Scientist: What surface does this minibinder cover on bacterial adenosylcobinamide kinase?

The target sequence is MGRIFLVTGGARSGKSSFAEQLVAGFGPQIVYIATARPFDEEMIDRIARHRRQRPSSWQTFEAPERPSAVIAEQGRCCDAILLDCLTVLATNLLHLHRIDWDHVSRGRLAEVEEEILVEIKAIYTAAQQGRADLVAVTNEVGCGIVPASPMTRFFRDCAGRINQRLAAVADEVYWVVSGIPVRIKGD

The starting binder is GKSPFEQIVELVEDRVQEIVNDEDDDNEEKNQEVLDELEDFLEEHPDDAILLQLSVQGLLYNAEAAGPGKGPRRAMSLAARLLRRIYKFLGL

The two are predicted to dock like this:
């Protein structure tokens, strides 16, 4: 059964570099899952250049909405999966709901959060049922000034719950600060 | 007063809306100024990068929904350029 590793930290903390180093140690057959959506030709070119900086043996999938499906399929036959990142995935999923933030009810927002958490559960369930180890990268949202908009307040709270759900089922959790990983959960 | 985050979001929103509303607006100097301000914000407020990404992504979707005109296409182009800067900052 696959182990789950959660890597968190601030922007520019070195967390992605650490996650790449961590996942590379689990074996030669690595699947990389990108959650950033390619939205124009320049982004497609950037993704291609960024991929060339990773080992050529790694297989890259773009899954801005359903990384759980890639994990379920690929996790049976690779050594490890790097999912980068949960927070961008959450922004993608929130925008799929096309919320009218001026008129949305609290009940509707609770439903939207639950739908996002369904994909989060599918991610860790697929990882637990597969063979491959999962390294998932996330962000600590909330270290900056809290904006006034309903959307950003809702997202900050939602991102916190996503991180808590993943941390609760993860075998190890790393907090990366100034390029230094600190293991905050695990043996 | 307005926080730095509120200021940068307003700046980006205002420029995107100007472009959507004016089919002939192709002022690259203004676009570059907004891109520069966003990069400055990211360097000063790195922990707000995800929330900025969320906001700019919303503007991209709104410009897509506005239809196939020149204004909406130019607005999408600027939003995409801004979002690419944020993704680069985040290492994605």
């Amino acid at each position: 059964m696959g182990r789950i590793f959660l890597v968190t930290g601030g922007a520019r903390s070195g967390k992605s570099s650490f996650a790449e180093q961590l996942v590379a140690g689990f074996g030669p057959q690595i699947v990389y899952i990108a959650t950033a959506r390619p939205f124009d030709e320049e982004m497609i070119d950037r993704i291609a250049r960024h991929r060339r900086q990773r080992p050529s043996s790694w297989q890259t999938f773009e899954a801005p909405e359903r990384p759980s499906a890639v994990i379920a399929e690929q996790g049976r036959c690779c050594d490890a999966i790097l999912l980068d990142c949960l927070t961008v995935l959450a922004t993608n999923l929130l925008h799929l709901h096309r919320i009218d933030w001026d008129h949305v009810s609290r009940g509707r927002l609770a439903e939207v959060e639950e739908e996002i958490l369904v994909e989060i559960k599918a991610i860790y369930t697929a990882a637990q049922q597969g063979r491959a180890d999962l390294v998932a990268v996330t962000n600590e949202v909330g270290c900056g000034i809290v904006p006034a908009s309903p959307m950003t307040r809702f997202f900050r709270d939602c991102a916190g719950r996503i991180n808590q759900r993943l941390a609760a089922v993860a075998d190890e959790v790393y907090w990366v600060v100034s390029g230094i990983p600190v293991r905050i959960k695990g043996d | 007063g307005k926080s730095p985050f509120e200021q940068i979001v307003e700046l980006v929103e205002d420029r995107v809306q100007e472009i959507v509303n004016d089919e002939d607006d192709d002022n690259e100097e203004k676009n570059q100024e907004v891109l520069d301000e966003l990069e400055d914000f990211l360097e000063e407020h790195p922990d707000d990068a995800i929330l900025l990404q969320l906001s700019v992504q919303g503007l991209l979707y709104n410009a897509e929904a506005a239809g196939p005109g020149k204004g909406p296409r130019r607005a999408m182009s600027l939003a995409a350029r801004l979002l690419r800067r944020i993704y680069k900052f985040l290492g994605l």

Colleague: It covers a patch of helices and loops that mixes hydrophobic, polar and charged side chains, mostly using its own third and fourth helices. All structures and outcomes here come from a structural model, so they are plausible predictions that no measurement has confirmed.

Scientist: What does phenylalanine in place of the binder's Leu90 do?

Colleague: Leu90, on the fourth helix, only grazes the target's Ala11. The replacement is predicted to be neutral. The ring finds no lasting contact, so its extra bulk probably goes unused.

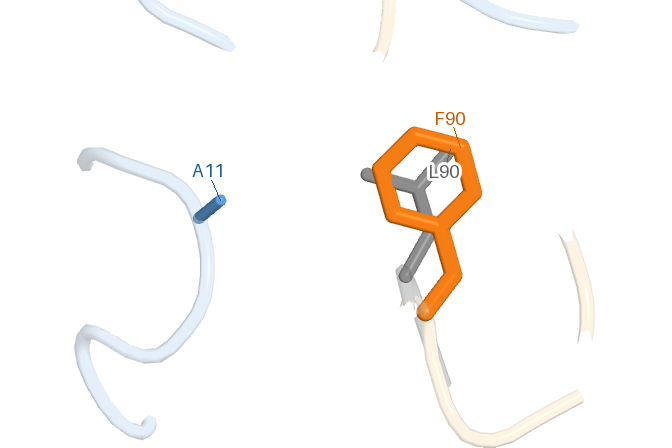
Phenylalanine (orange) in place of Leu90 (gray), with the target's Ala11 (blue). Dashes in these pictures mark polar contacts in a single prediction; some don't hold up in repeat predictions, and the text doesn't count them.

Scientist: And next door, tyrosine in place of Phe89?

Colleague: Phe89 rests against the target's loop residues Ala11 and Arg12. Computed binding hardly moves. Tyrosine only brushes that pair, which suggests that close packing here is dispensable.

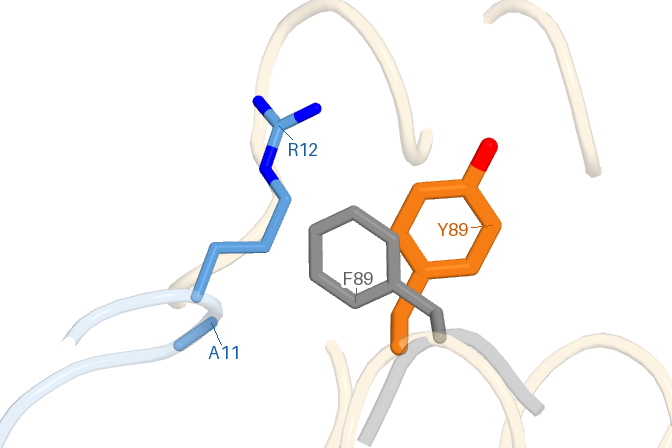
Tyrosine in place of Phe89, with the target's Ala11 and Arg12.

Scientist: How about isoleucine in place of Leu54, together with lysine in place of Tyr87?

Colleague: Leu54, on the third helix, nestles among the target's Thr91, Leu94, His95, Met151, Thr152 and Phe155, and its backbone hydrogen-bonds to His95. Tyr87, on the fourth, covers the target's Ala36, Phe39 and Met43. This mutant comes out far behind in the prediction, with no reliable bound arrangement. Isoleucine branches closer to the backbone and may fit poorly, while lysine brings charge to a hydrophobic patch. Either could be responsible.

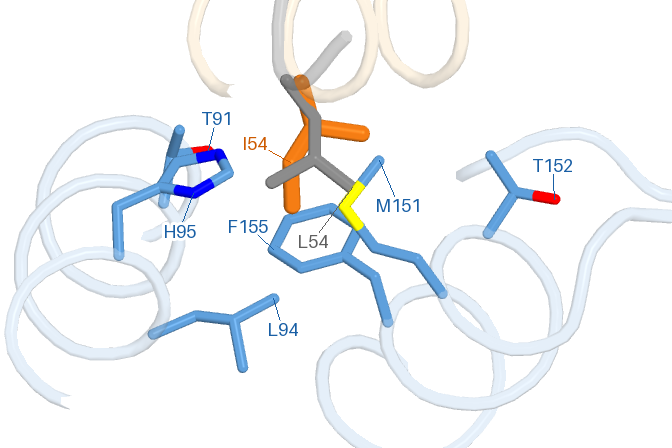
Isoleucine in place of Leu54, with target residues including Leu94, His95 and Phe155.

Scientist: What happens with arginine in place of Gln57?

Colleague: Gln57, on the third helix, hydrogen-bonds to the target's Thr91 and Asn92 and leans on His95. Computed binding goes down. Arginine keeps the Asn92 and His95 contacts but loses the bond to Thr91 and sits near the target's Arg37, where the positive charges probably repel.

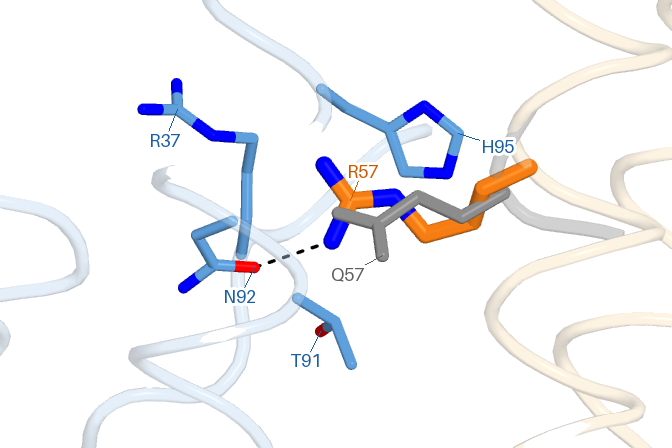
Arginine in place of Gln57, with the target's Arg37, Thr91, Asn92 and His95.

Scientist: And lysine in place of Ile50, with valine in place of Arg84?

Colleague: Ile50, on the third helix, touches the target's Thr87, Asn139 and Phe155. Arg84, on the fourth, forms a salt bridge with the target's Glu42. The pair is predicted to diminish binding sharply, and the binder cannot be placed with confidence. Burying lysine's charge could be costly, as could losing the salt bridge, but their effects cannot be separated.

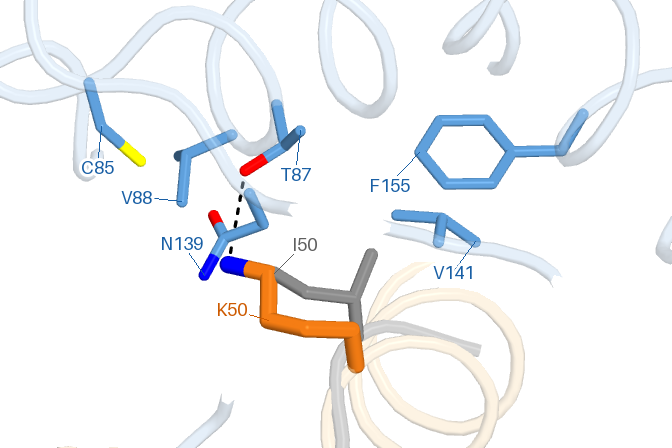
Lysine in place of Ile50, with target residues including Thr87, Asn139 and Phe155.

Scientist: What about isoleucine in place of Leu51 and alanine in place of Glu64?

Colleague: Both lie on the third helix. Leu51 presses against the target's Val141 and Thr152, while Glu64 has no steady partner. Computed binding goes down a long way, leaving no dependable picture of the complex. Altered branching at position 51 might spoil the fit, though the alanine may also contribute.

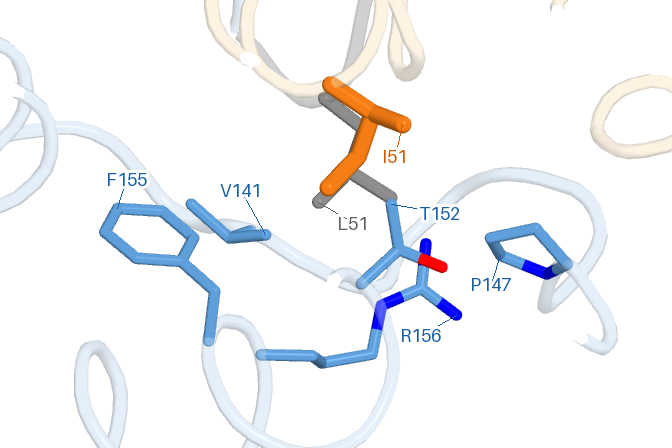
Isoleucine in place of Leu51, overlaid on the earlier design's pose, with target residues including Val141 and Thr152.

Scientist: What does glutamine in place of Ile50 do alone?

Colleague: The running best is still the starting design, with Ile50 against the target's Thr87, Asn139 and Phe155. This mutant comes out level in the prediction. Glutamine hydrogen-bonds to the target's Thr87 and Asn139 and touches Val141 and Phe155, so polar bonds may compensate for a less hydrophobic side chain.

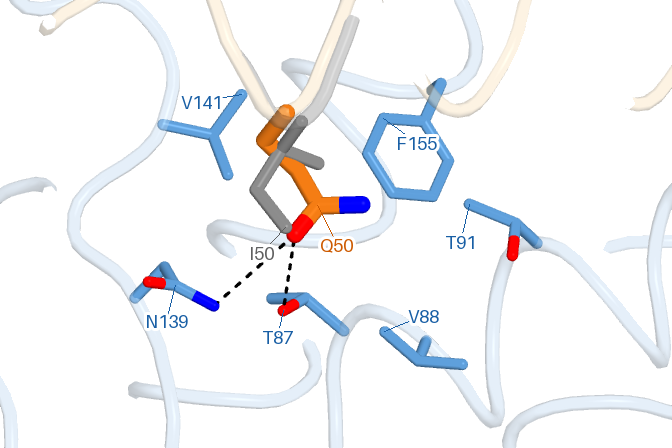
Glutamine in place of Ile50, with target residues including Thr87, Asn139 and Val141.

Scientist: And isoleucine in place of Leu83?

Colleague: Leu83, on the fourth helix, lies against the target's loop residue Phe39. The replacement is predicted to boost binding greatly, and this mutant becomes the running best. Isoleucine still touches Phe39, but other contacts shift. The binder's Gln57 now reaches that ring, and its Ala80 meets the target's Asp40. Its Tyr87 leaves Phe39 and hydrogen-bonds to the backbone of the target's Arg37. The new shape probably lets the whole loop settle more snugly against the binder.

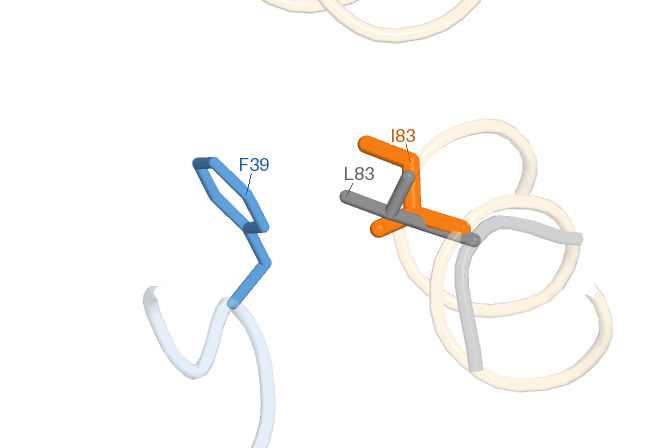
Isoleucine in place of Leu83, with the target's Phe39.

Scientist: How does methionine in place of Arg81 fare?

Colleague: Arg81, on the same helix, just skims the target's Asp40. Computed binding stays about the same. Methionine's contact is equally faint, suggesting that the charge contributes little here.

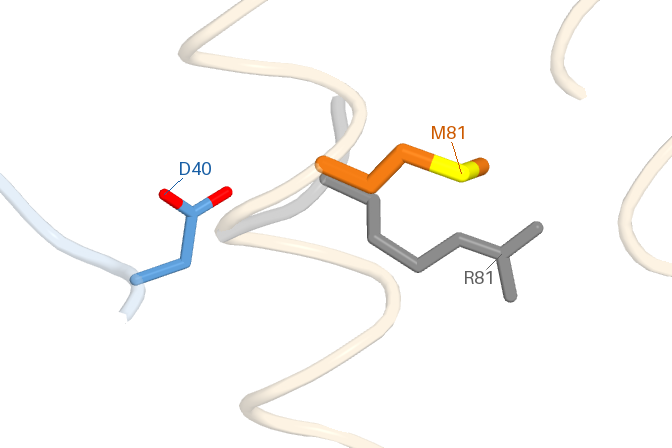
Methionine in place of Arg81, with the target's Asp40.

Scientist: What about phenylalanine in place of Ile50?

Colleague: Ile50 still meets the target's Thr87, Asn139 and Phe155. The change is predicted to be neutral. The ring trades Phe155 for the target's Val88, while some contacts elsewhere disappear, including the bond from the binder's Gln57 to the target's Thr91. There seems to be room for a ring, but no net reward.

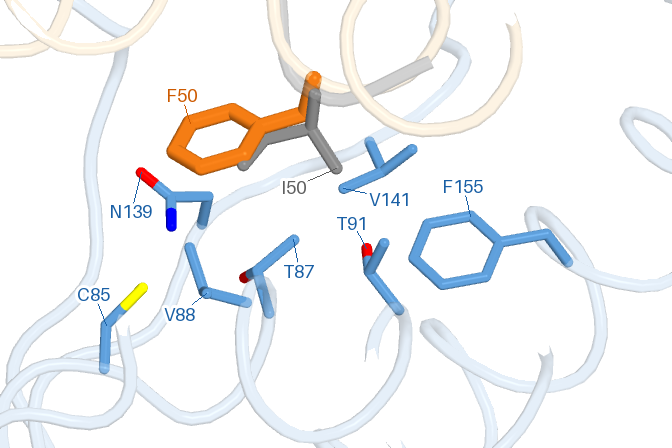
Phenylalanine in place of Ile50, with target residues including Thr87, Val88 and Asn139.

Scientist: And threonine in place of Gln53?

Colleague: Gln53, on the third helix, touches and hydrogen-bonds to the target's Thr91. The mutant comes out even with the running best in the prediction. The shorter threonine makes no steady contact, but the binder's Phe5, Ile50 and Leu51 pick up the target's Pro147, Val141 and Val146, respectively, perhaps offsetting the loss.

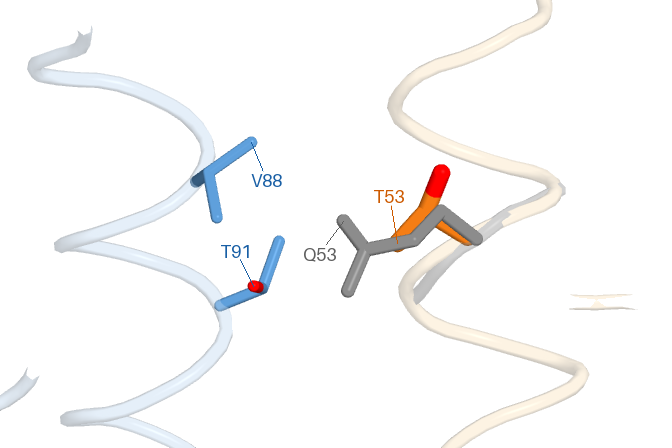
Threonine in place of Gln53, with the target's Val88 and Thr91.

Scientist: What follows from tyrosine in place of Leu60?

Colleague: Leu60 reaches from the third helix to the target's Phe39. Computed binding goes up, so tyrosine joins Ile83 in the running best. It keeps the Phe39 contact, and the binder's Ile83 now also touches the target's Met43. A broad aromatic face plausibly suits the target's ring better than leucine does.

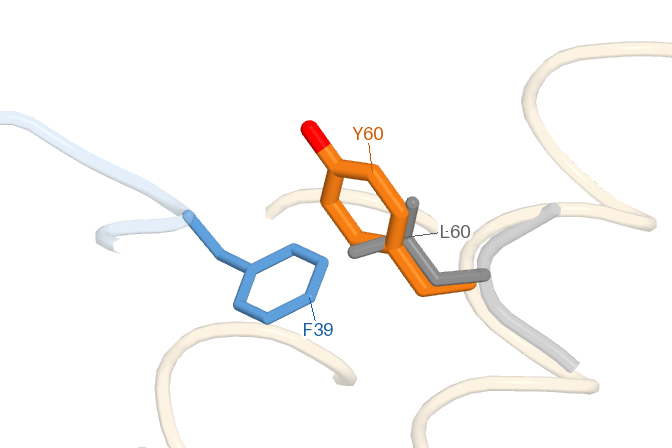
Tyrosine in place of Leu60, with the target's Phe39.

Scientist: How about glutamate in place of Asp48, with leucine in place of Gln53?

Colleague: In the current running best, neither of these third-helix residues holds a steady target contact. The pair is predicted to be beneficial, and both are carried forward. Glutamate reaches the target's Ile145, while leucine lightly brushes its Val88 and Thr91. The binder's Tyr61 gains a hydrogen bond to the target's Arg37, although the binder's Gln57 loses its bond to the target's Asn92. Longer reach and a stronger preference for helix may help, but neither replacement can take the credit alone.

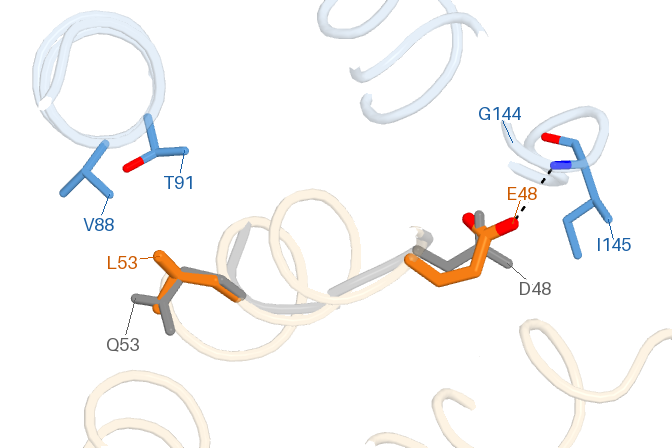
Glutamate in place of Asp48 and leucine in place of Gln53, with the target's Val88, Thr91, Gly144 and Ile145.

Scientist: In that setting, what does phenylalanine in place of Ile50 do?

Colleague: Ile50's target partners remain Thr87, Asn139 and Phe155. Computed binding is again essentially unchanged. The ring once more exchanges Phe155 for the target's Val88, apparently an even trade.

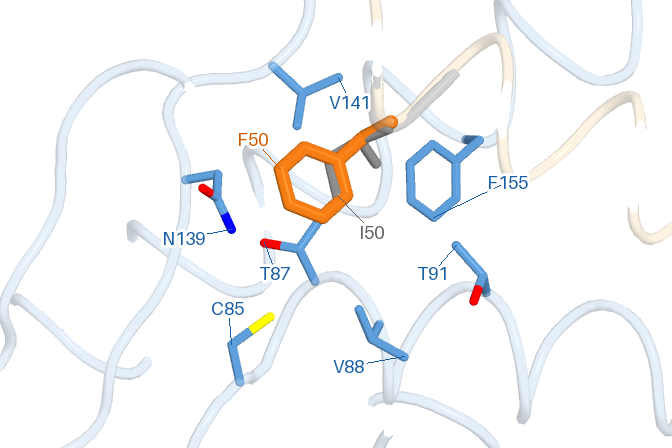
Phenylalanine in place of Ile50, with target residues including Val88, Asn139 and Phe155.

Scientist: And methionine in place of Gln57, with histidine in place of Gly58?

Colleague: Gln57 touches the target's Phe39 and His95 and hydrogen-bonds to its Thr91, while the backbone of Gly58 bonds to that same histidine. Together the replacements are predicted to be neutral. Methionine lies against Phe39, Thr91 and His95, the new histidine meets the target's His95 and Met151, and the binder's Glu64 gains a salt bridge with the target's Arg98. These contacts may balance the lost hydrogen bonds.

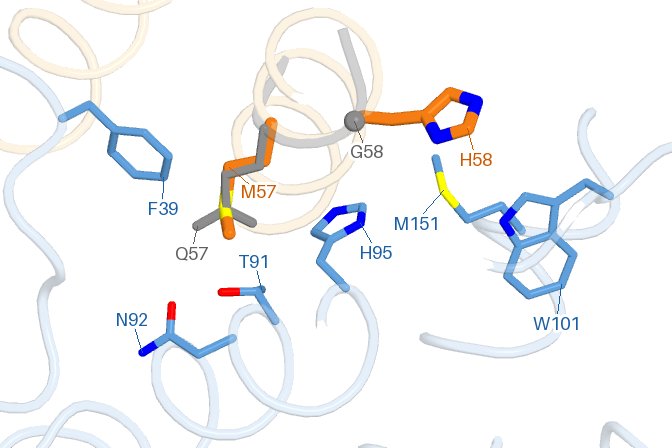
Methionine in place of Gln57 and histidine in place of Gly58, with target residues including Phe39, Thr91, His95 and Met151.

Scientist: What about glutamate in place of Lys88 and tryptophan in place of Phe89?

Colleague: Near the end of the fourth helix, Lys88 rests on the target's Arg46, and Phe89 on the target's Arg12. The mutant comes out neither ahead nor behind in the prediction. Glutamate touches Arg46 without forming a salt bridge. Tryptophan stays against Arg12 and adds a backbone hydrogen bond, but the binder's Glu43 loses its salt bridge to that arginine, possibly cancelling any gain.

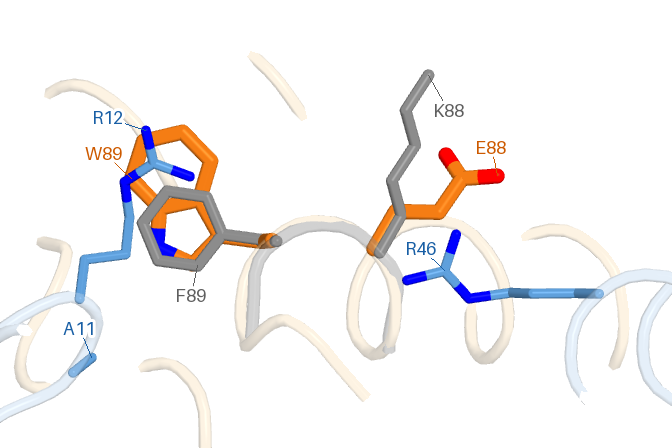
Tryptophan in place of Phe89 and glutamate in place of Lys88, with the target's Ala11, Arg12 and Arg46.

Scientist: And valine in place of Leu90, with isoleucine in place of Leu92?

Colleague: Leu90 scarcely reaches the target's Ala11, and Leu92, in the binder's tail, hydrogen-bonds through its backbone to the target's Arg46. Computed binding holds steady. Valine stays peripheral, while isoleucine keeps the bond and adds contact with the target's Ala36. A backbone bond probably depends little on which of these side chains is present.

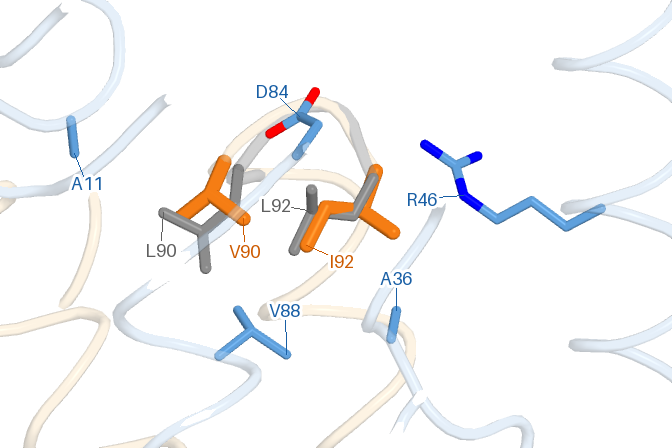
Isoleucine in place of Leu92 and valine in place of Leu90, with target residues including Ala11, Ala36 and Arg46.

Scientist: Which design is best overall?

Colleague: It is the binder carrying Glu48, Leu53, Tyr60 and Ile83. It comes out far ahead of the start in the prediction, with a confidently modelled interface.

Its sequence is GKSPFEQIVELVEDRVQEIVNDEDDDNEEKNQEVLDELEDFLEEHPDEAILLLLSVQGLYYNAEAAGPGKGPRRAMSLAARLIRRIYKFLGL

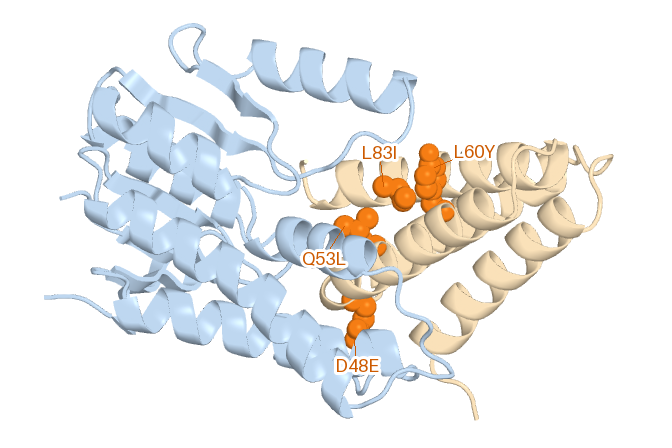
The final complex, with the target pale blue, the binder pale orange and side chains that differ from the start as orange spheres.

Scientist: So what does this target want from a binder?

Colleague: The predictions most clearly favor a close fit around the target's Phe39, with isoleucine at binder position 83 and aromatic tyrosine at 60. They also favor the binder's Glu48 and Leu53 as a pair.

They support keeping the binder's Leu51 and Leu54 for hydrophobic packing, Tyr87 for packing and hydrogen bonding, and Arg84 for its salt bridge, although the evidence for each comes from paired replacements. Binder position 50 accepts isoleucine, glutamine or phenylalanine, and positions 81, 88, 89, 90 and 92 tolerate the replacements tried.

On the binder, the predictions argue against arginine at 57, close to the target's Arg37. With less certainty about the individual culprits, they also discourage lysine at 50 or 87, valine at 84, and isoleucine at 51 or 54.